The target is a DUF3846 domain-containing protein from Desulfosporosinus.

Target sequence: MVKWITVLLVEPGKTPDIRQMPNNLKAFELTVGGYPEIVESIRPGCFIFYNGVQPLPQKSLSRADFEGTFIILRVDPPELVSLTQEDIDILSQAYQ

Starting binder: MRRRPRLRILPGNRARILIPRELSEEEARSRARLIRFLARLLGRPVTIEKVSEDDDYREFEVEVADPENILHVFALWALIAQ

Here is the predicted structure of the unmutated complex.
């Protein structure tokens, strides 16, 4: 059974969307539109998955640094897990 | 802050761990060995080898038997990237 997790979906030109999605690599690939590259977000413990076919994002990791859709999720090693409500509040505001 | 650690997913059940150049080669190799050890301990062994480096990153290539294991490698890397 595929686990579902809550992530923040950030699409160009749209407000961040709180979304449930399957917790697997294929789902992430389809969502970001390519093989993902992963970097730590502005919030410790949360990571950004984005399409790896782009220049390295700047240190600020602003929306303008990403050329397409990206997703943000939490890591609780060894698992990828849902964002907490606090994560959602902070990240939604940062990317509105 | 120095360059952020990164991971790049590749076709064919592979990934690249990109360790910032600020870490010495010895520190980078130690992190790679720790990831390999922890993956084996969790029953999901990987191969991991240094494959290149540039001015920004030392690159290690990881190969896994099951694509799902790449996410576990990432989670382990996130744990030890601090």
């Amino acid at each position: 059974m595929v686990k579902w997790i809550t992530v923040l979906l950030v699409e160009p030109g749209k407000t961040p969307d709180i979304r449930q999605m399957p917790n697997n690599l294929k789902a992430f690939e389809l969502t970001v539109g390519g093989y993902p590259e992963i970097v730590e977000s502005i919030r410790p413990g949360c990571f950004i998955f984005y399409n790896g076919v782009q220049p390295l994002p700047q240190k600020s990791l602003s929306r303008a640094d990403f050329e397409g859709t990206f997703i943000i999720l939490r890591v609780d090693p060894p698992e990828l897990v849902s964002l907490t409500q606090e994560d959602i509040d902070i990240l939604s505001q940062a990317y509105q | 802050m120095r360059r952020r650690p990164r991971l790049r997913i590749l076709p064919g059940n592979r990934a690249r761990i990109l360790i910032p150049r600020e870490l010495s080669e010895e520190e980078a190799r130690s992190r790679a060995r720790l990831i390999r050890f922890l993956a084996r301990l969790l029953g999901r062994p990987v191969t991991i080898e240094k494959v290149s480096e540039d001015d920004d990153y030392r690159e290690f290539e990881v190969e896994v038997a099951d694509p799902e294991n790449i996410l576990h490698v990432f989670a382990l890397w996130a744990l030890i990237a601090q």

The structures here, and the binding outcomes judged from them, are computed rather than measured.

In round 1, the binder carrying R4Q and F74Y is predicted to bind less well than its parent, the starting design. In the parent, binder loop residue Arg4 lies against target Val39 and Leu61 and hydrogen-bonds to the backbone of target Lys59. Phe74, on the binder's second helix, sits among target Ile38, Phe47, Phe49, Val75 and Leu80. Burying a tyrosine hydroxyl there may be costly, but the mutant has no reliable pose, and neither mutation can be blamed alone.

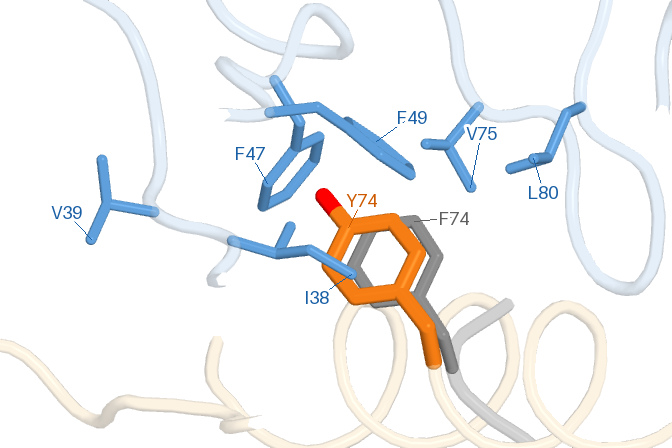
F74Y, with the old side chain in gray, the new one in orange, and target residues including Ile38, Phe47 and Phe49 in blue. Dashes in these pictures mark polar contacts in a single prediction; the text goes by what most predictions agree on, which may be fewer bonds.

Round 2 tries I9N, and modelled binding drops. Ile9, on the binder's first strand, touches target Leu25 and Pro36 and pairs with the latter through a backbone hydrogen bond. The mutant cannot be placed with confidence, but a polar amide is plausibly a poor partner for these nonpolar side chains.

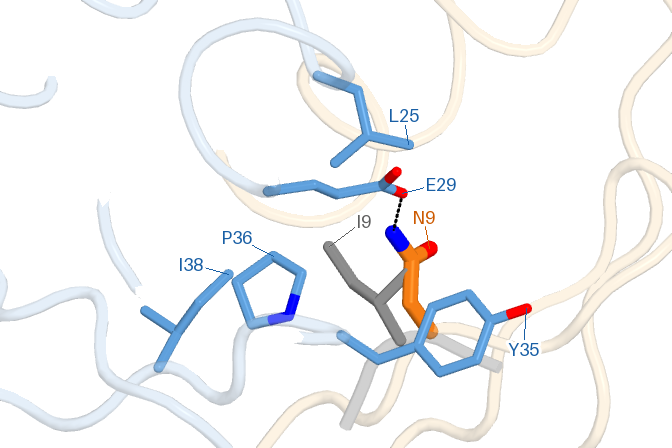
I9N beside target Leu25, Tyr35 and Pro36.

In round 3, the prediction is that L71I likely diminishes binding. Leu71, on the binder's second helix, nestles against target Asn24, Leu25, Phe28 and Leu80. Isoleucine is just as large and greasy but branches closer to the backbone, so shape may matter here. The mutant's pose is too uncertain to confirm this.

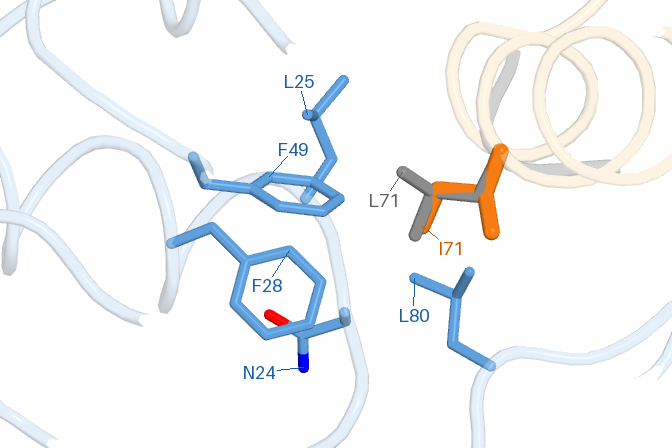
L71I among target Asn24, Leu25, Phe28 and Leu80.

In round 4, predicted binding after I9A is worse than the parent's. No dependable pose emerges, but alanine probably cannot fill the space against target Leu25 and Pro36. Taken with I9N, this suggests that the position needs bulk as well as nonpolar character.

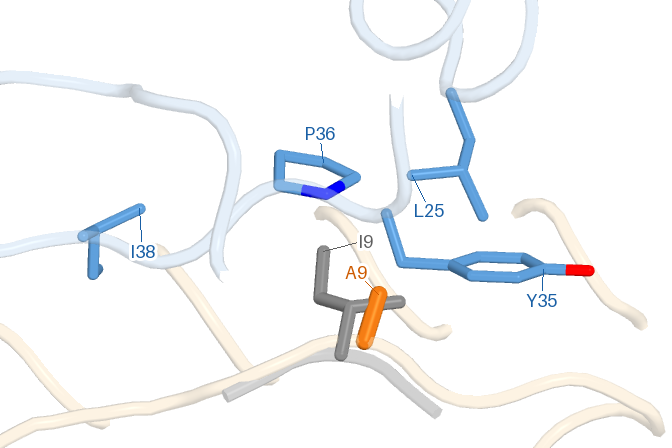
I9A near target Leu25, Pro36 and Ile38.

Introduced in round 5, R6N produces a loss in computed binding. Arg6, on the binder's first strand, forms a salt bridge with target Glu37 and leans on target Leu56. The new contacts are uncertain, though asparagine has neither the charge nor the reach that those interactions seem to require.

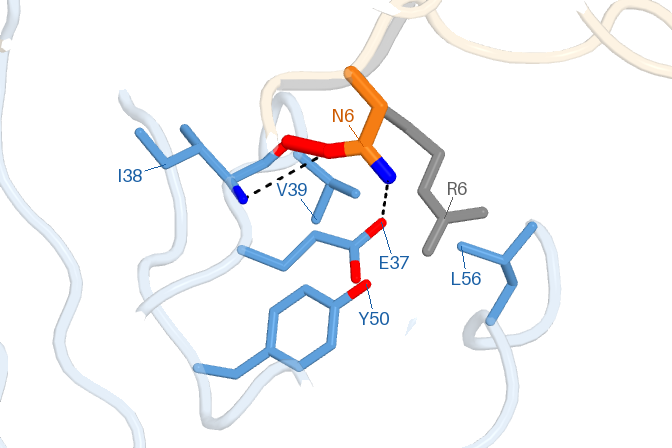
R6N with target Glu37, Val39 and Leu56.

With L10E in round 6, the binder's predicted hold loosens. Leu10, also on its first strand, only grazes target Tyr35, and the mutant has no trustworthy placement, so the contacts do not explain the loss. The starting design is still the parent.

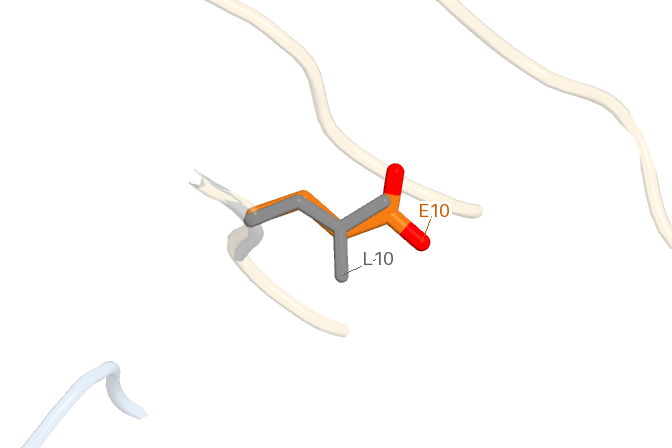
L10E, with no target residue close enough to draw.

In round 7, the binder carrying A81I far outperforms the parent in predicted binding. Ala81, near the end of the binder's second helix, has no lasting contact with the target, whereas isoleucine reaches target Phe47. Covering an aromatic ring with a larger hydrocarbon side chain shields both from water, which probably accounts for the gain. It comes even though binder His72 loses its hydrogen bond to the backbone of target Pro78. This mutant becomes the parent.

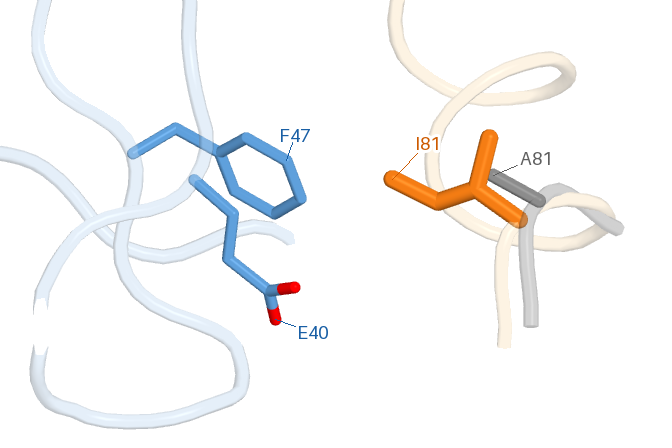
A81I beside target Glu40 and Phe47.

Round 8 tries P67L, and modelled binding drops sharply. Pro67, on the binder's second helix, only brushes target Leu25. Leucine makes fuller contact there, but binder Arg6 loses touch with target Val39, and binder Ile9 with target Ile38. The added bulk, or the loss of proline's rigidity, may shift the binder at the expense of its strand. Pro67 stays.

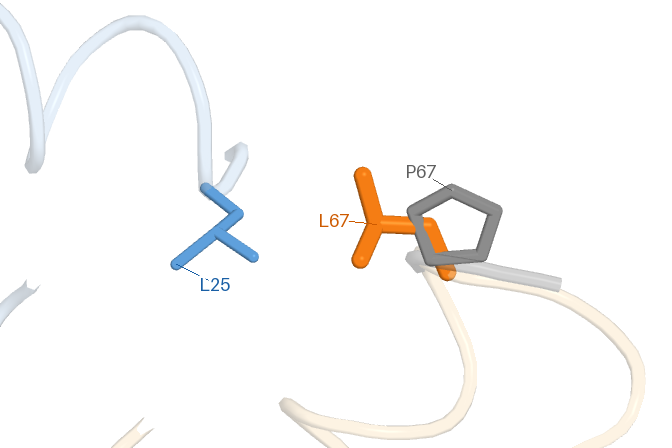
P67L next to target Leu25.

In round 9, the prediction is that R6P likely weakens binding a great deal. In the current parent, binder Arg6 rests on target Val39 and Leu56, while the mutant cannot be positioned reliably. Proline, like asparagine, lacks arginine's length and charge, and its constrained backbone may also distort the strand. The mutation is discarded.

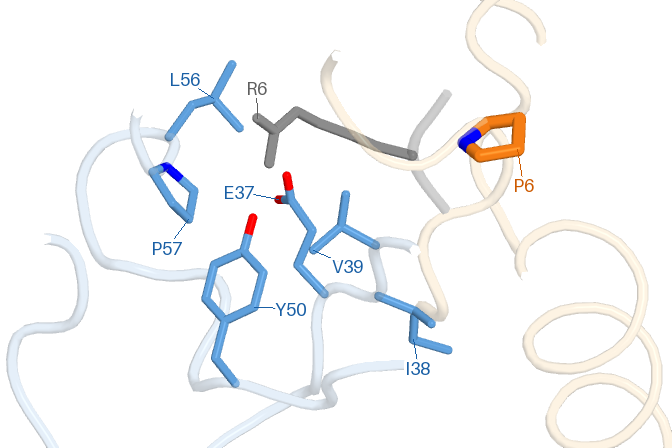
R6P laid onto the earlier design's pose, near target Glu37, Val39 and Leu56.

In round 10, computed binding after A75N is far worse than the parent's. Ala75, on the binder's second helix, sits against target Pro78. The mutant's pose is unclear, but a larger, polar side chain would plausibly crowd a close nonpolar contact that suits a methyl group. Ala75 is retained.

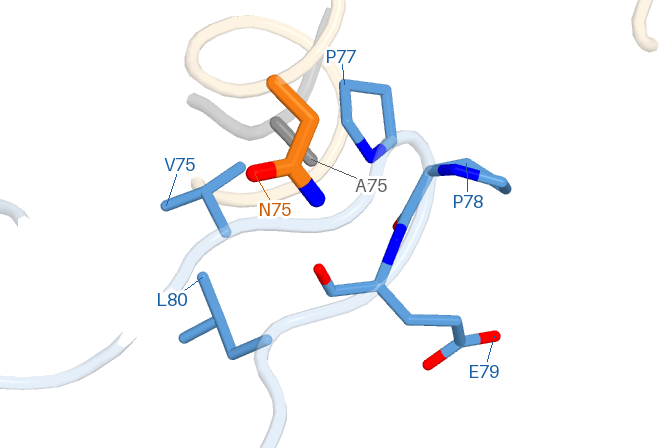
A75N facing target Pro77, Pro78 and Glu79.

Introduced in round 11, R4L produces a gain in predicted binding. Binder Arg4 touches target Val39 and Leu61 and hydrogen-bonds to the target backbone at Lys59. Leucine keeps the Val39 contact and lies against Lys59, giving up the rest. A compact nonpolar group may suit this spot better, since an exposed hydrogen bond competes with water and often earns little. R4L is carried forward.

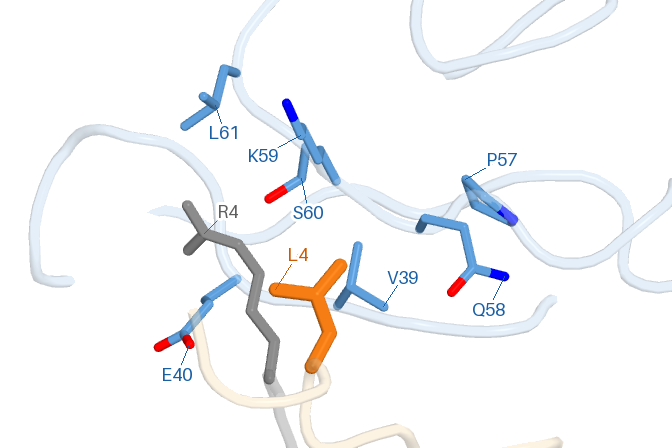
R4L near target Val39, Lys59 and Leu61.

With A32V and I80T in round 12, the binder's modelled hold tightens. Position 32 is on its first helix and position 80 on its second, and neither contacts the target consistently, before or after. The contacts do not explain the gain, and neither mutation can take the credit alone. Both join the parent.

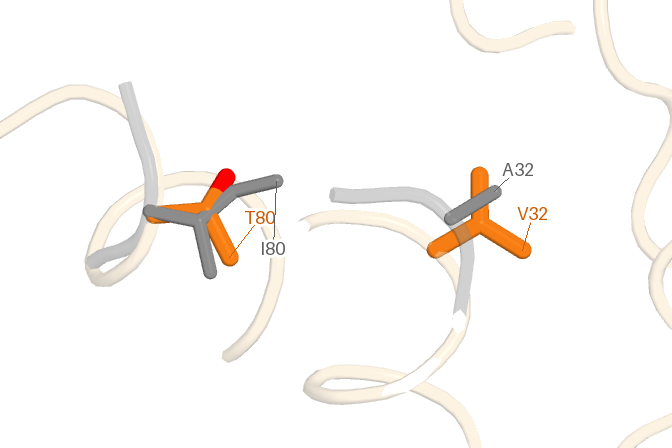
A32V and I80T, with no target residue near enough to draw.

In round 13, the binder carrying L71R falls far short of the parent in predicted binding. Arginine still touches target Leu25 and Leu80 but loses leucine's contacts with target Asn24 and Phe28. Binder His72 regains its hydrogen bond to the backbone of target Pro78, which does not compensate. Together with L71I, this suggests a largely nonpolar pocket fitted to leucine's shape, so Leu71 stays.

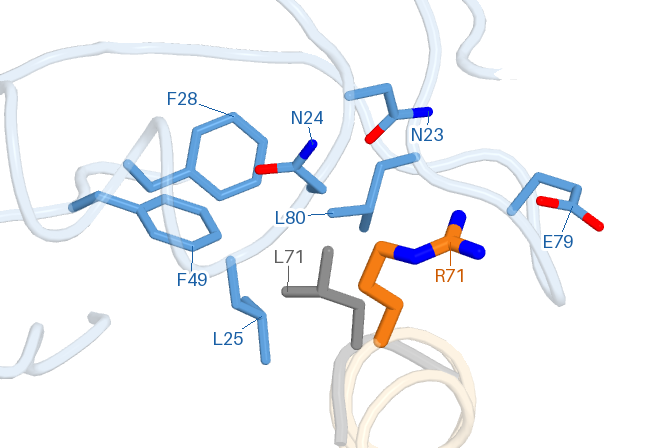
L71R among target Asn24, Leu25, Phe28 and Leu80.

Round 14 tries P11K, and modelled binding holds about steady. Binder loop residue Pro11 lies against target Tyr35, whereas lysine finds no stable partner. Elsewhere, binder Arg6 loses its packing against target Glu37 and Leu56, binder Phe74 leaves target Phe49, and binder Ala75 picks up target Glu79. The proline's contact appears dispensable, but with no gain the parent is kept.

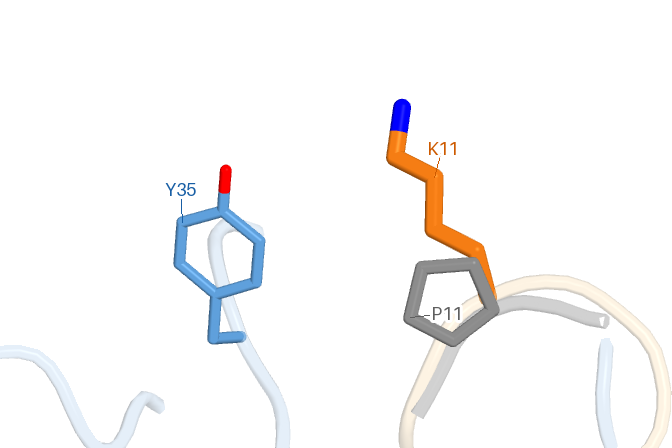
P11K beside target Tyr35.

In round 15, the prediction is that F74L likely has little effect on binding. Leucine keeps target Ile38 and Phe49 but no longer reaches target Phe47, Leu73, Val75 or Leu80. Meanwhile, binder His72 hydrogen-bonds to the backbone of target Pro78, and binder Ala75 meets target Glu79. These may offset the losses, or a smaller hydrophobic group may simply suffice. A well-connected residue is not necessarily irreplaceable, although the parent keeps Phe74.

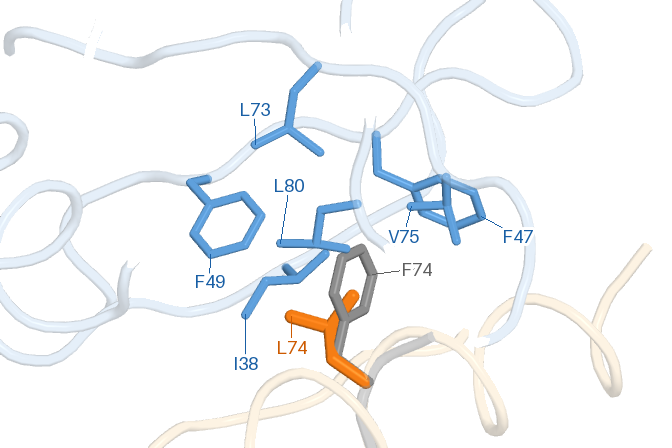
F74L with target Ile38, Phe47, Phe49, Leu73, Val75 and Leu80.

In round 16, predicted binding after R8N is far worse than the parent's. Arg8, on the binder's first strand, both touches target Glu37 and forms a salt bridge with it. Asparagine remains in contact but cannot pair charges, and binder Met1 also slips off target Lys59. The missing salt bridge is the likeliest cause, and Arg8 is retained.

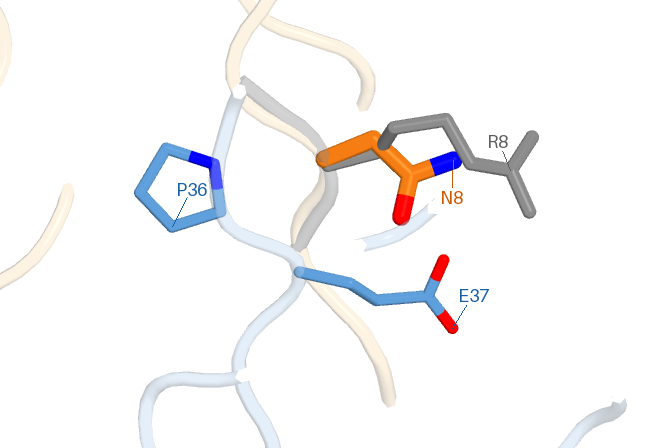
R8N near target Pro36 and Glu37.

Introduced in round 17, I9Q produces a large loss in computed binding. Glutamine preserves the contacts with target Leu25 and Pro36, including the backbone pairing, and even adds contact with target Tyr35 and a hydrogen bond to target Glu29. Binder Glu68 gains a hydrogen bond to the backbone of target Leu25 and binder Ala75 touches target Glu79, while binder Phe74 loses target Leu73.

These contacts alone would not suggest such a loss. As with asparagine, the cost may lie in pulling an amide out of water and onto a nonpolar surface. Ile9 stays.

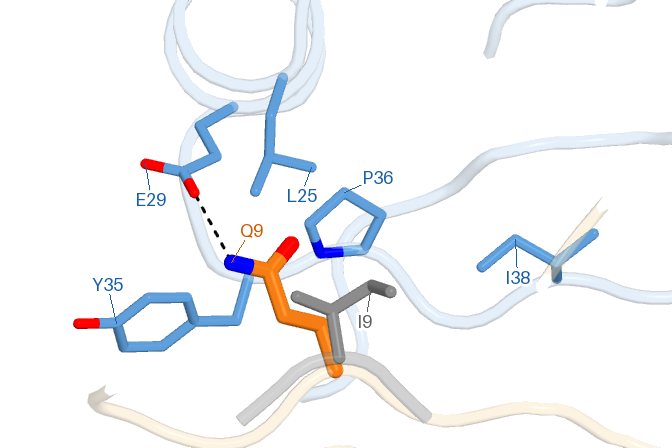
I9Q with target Leu25, Glu29, Tyr35 and Pro36.

With L4V in round 18, the binder's predicted hold is essentially unchanged. Leu4 in the current parent touches target Val39. Valine keeps that contact, adds target Gln58 and Lys59, and pairs its backbone with Gln58, to which binder Asp56 also gains a hydrogen bond. The extra contacts bring no clear advantage, so either aliphatic residue seems adequate, and Leu4 remains.

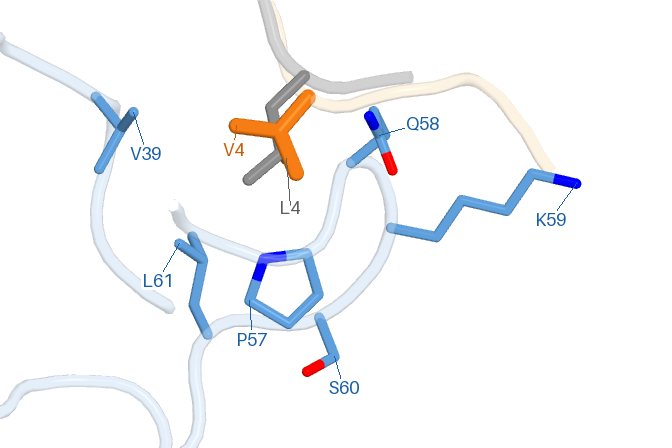
L4V near target Val39, Gln58 and Lys59.

The best design overall is the one from round 12, which carries R4L, A32V, I80T and A81I. It is predicted to bind far better than the starting design, and its interface is modelled with confidence.

Final binder: MRRLPRLRILPGNRARILIPRELSEEEARSRVRLIRFLARLLGRPVTIEKVSEDDDYREFEVEVADPENILHVFALWALTIQ

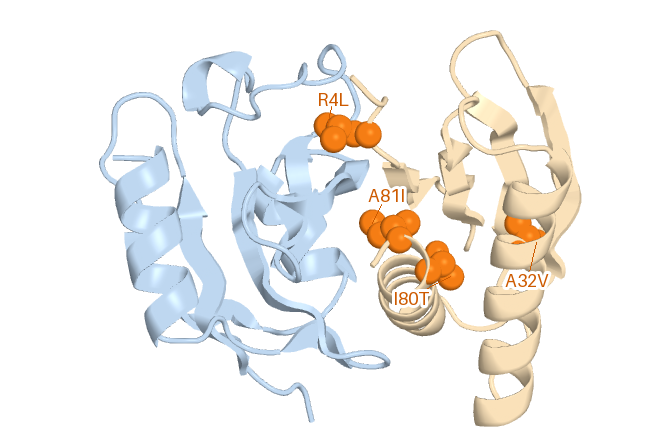
The whole final complex, with the target in pale blue, the binder in pale orange, and side chains that differ from the start as orange spheres.

For this target, the predictions favor a binder that combines a paired strand with a largely nonpolar helix face. On the strand, binder Leu7 and Ile9 make backbone hydrogen bonds to target Ile38 and Pro36, respectively. Position 9 does best with isoleucine's nonpolar bulk, and positions 6 and 8 with long, positive arginines that reach target Glu37. In the preceding binder loop, position 4 favors leucine or valine against target Val39.

On the helix, the predictions favor leucine at 71 against target Leu25, Phe28 and Leu80, phenylalanine or leucine at 74 against target Ile38 and Phe49, and a small alanine at 75 against target Pro78. Isoleucine at 81, covering target Phe47, gives the largest predicted gain, while binder Val32 and Thr80 help as a pair for reasons that remain unclear.

The predictions argue against polar or very small residues at binder position 9, removing either strand arginine, glutamate at 10, leucine in place of Pro67, a changed shape or charge at 71, and a larger polar group at 75. Added contacts alone do not guarantee better predicted binding.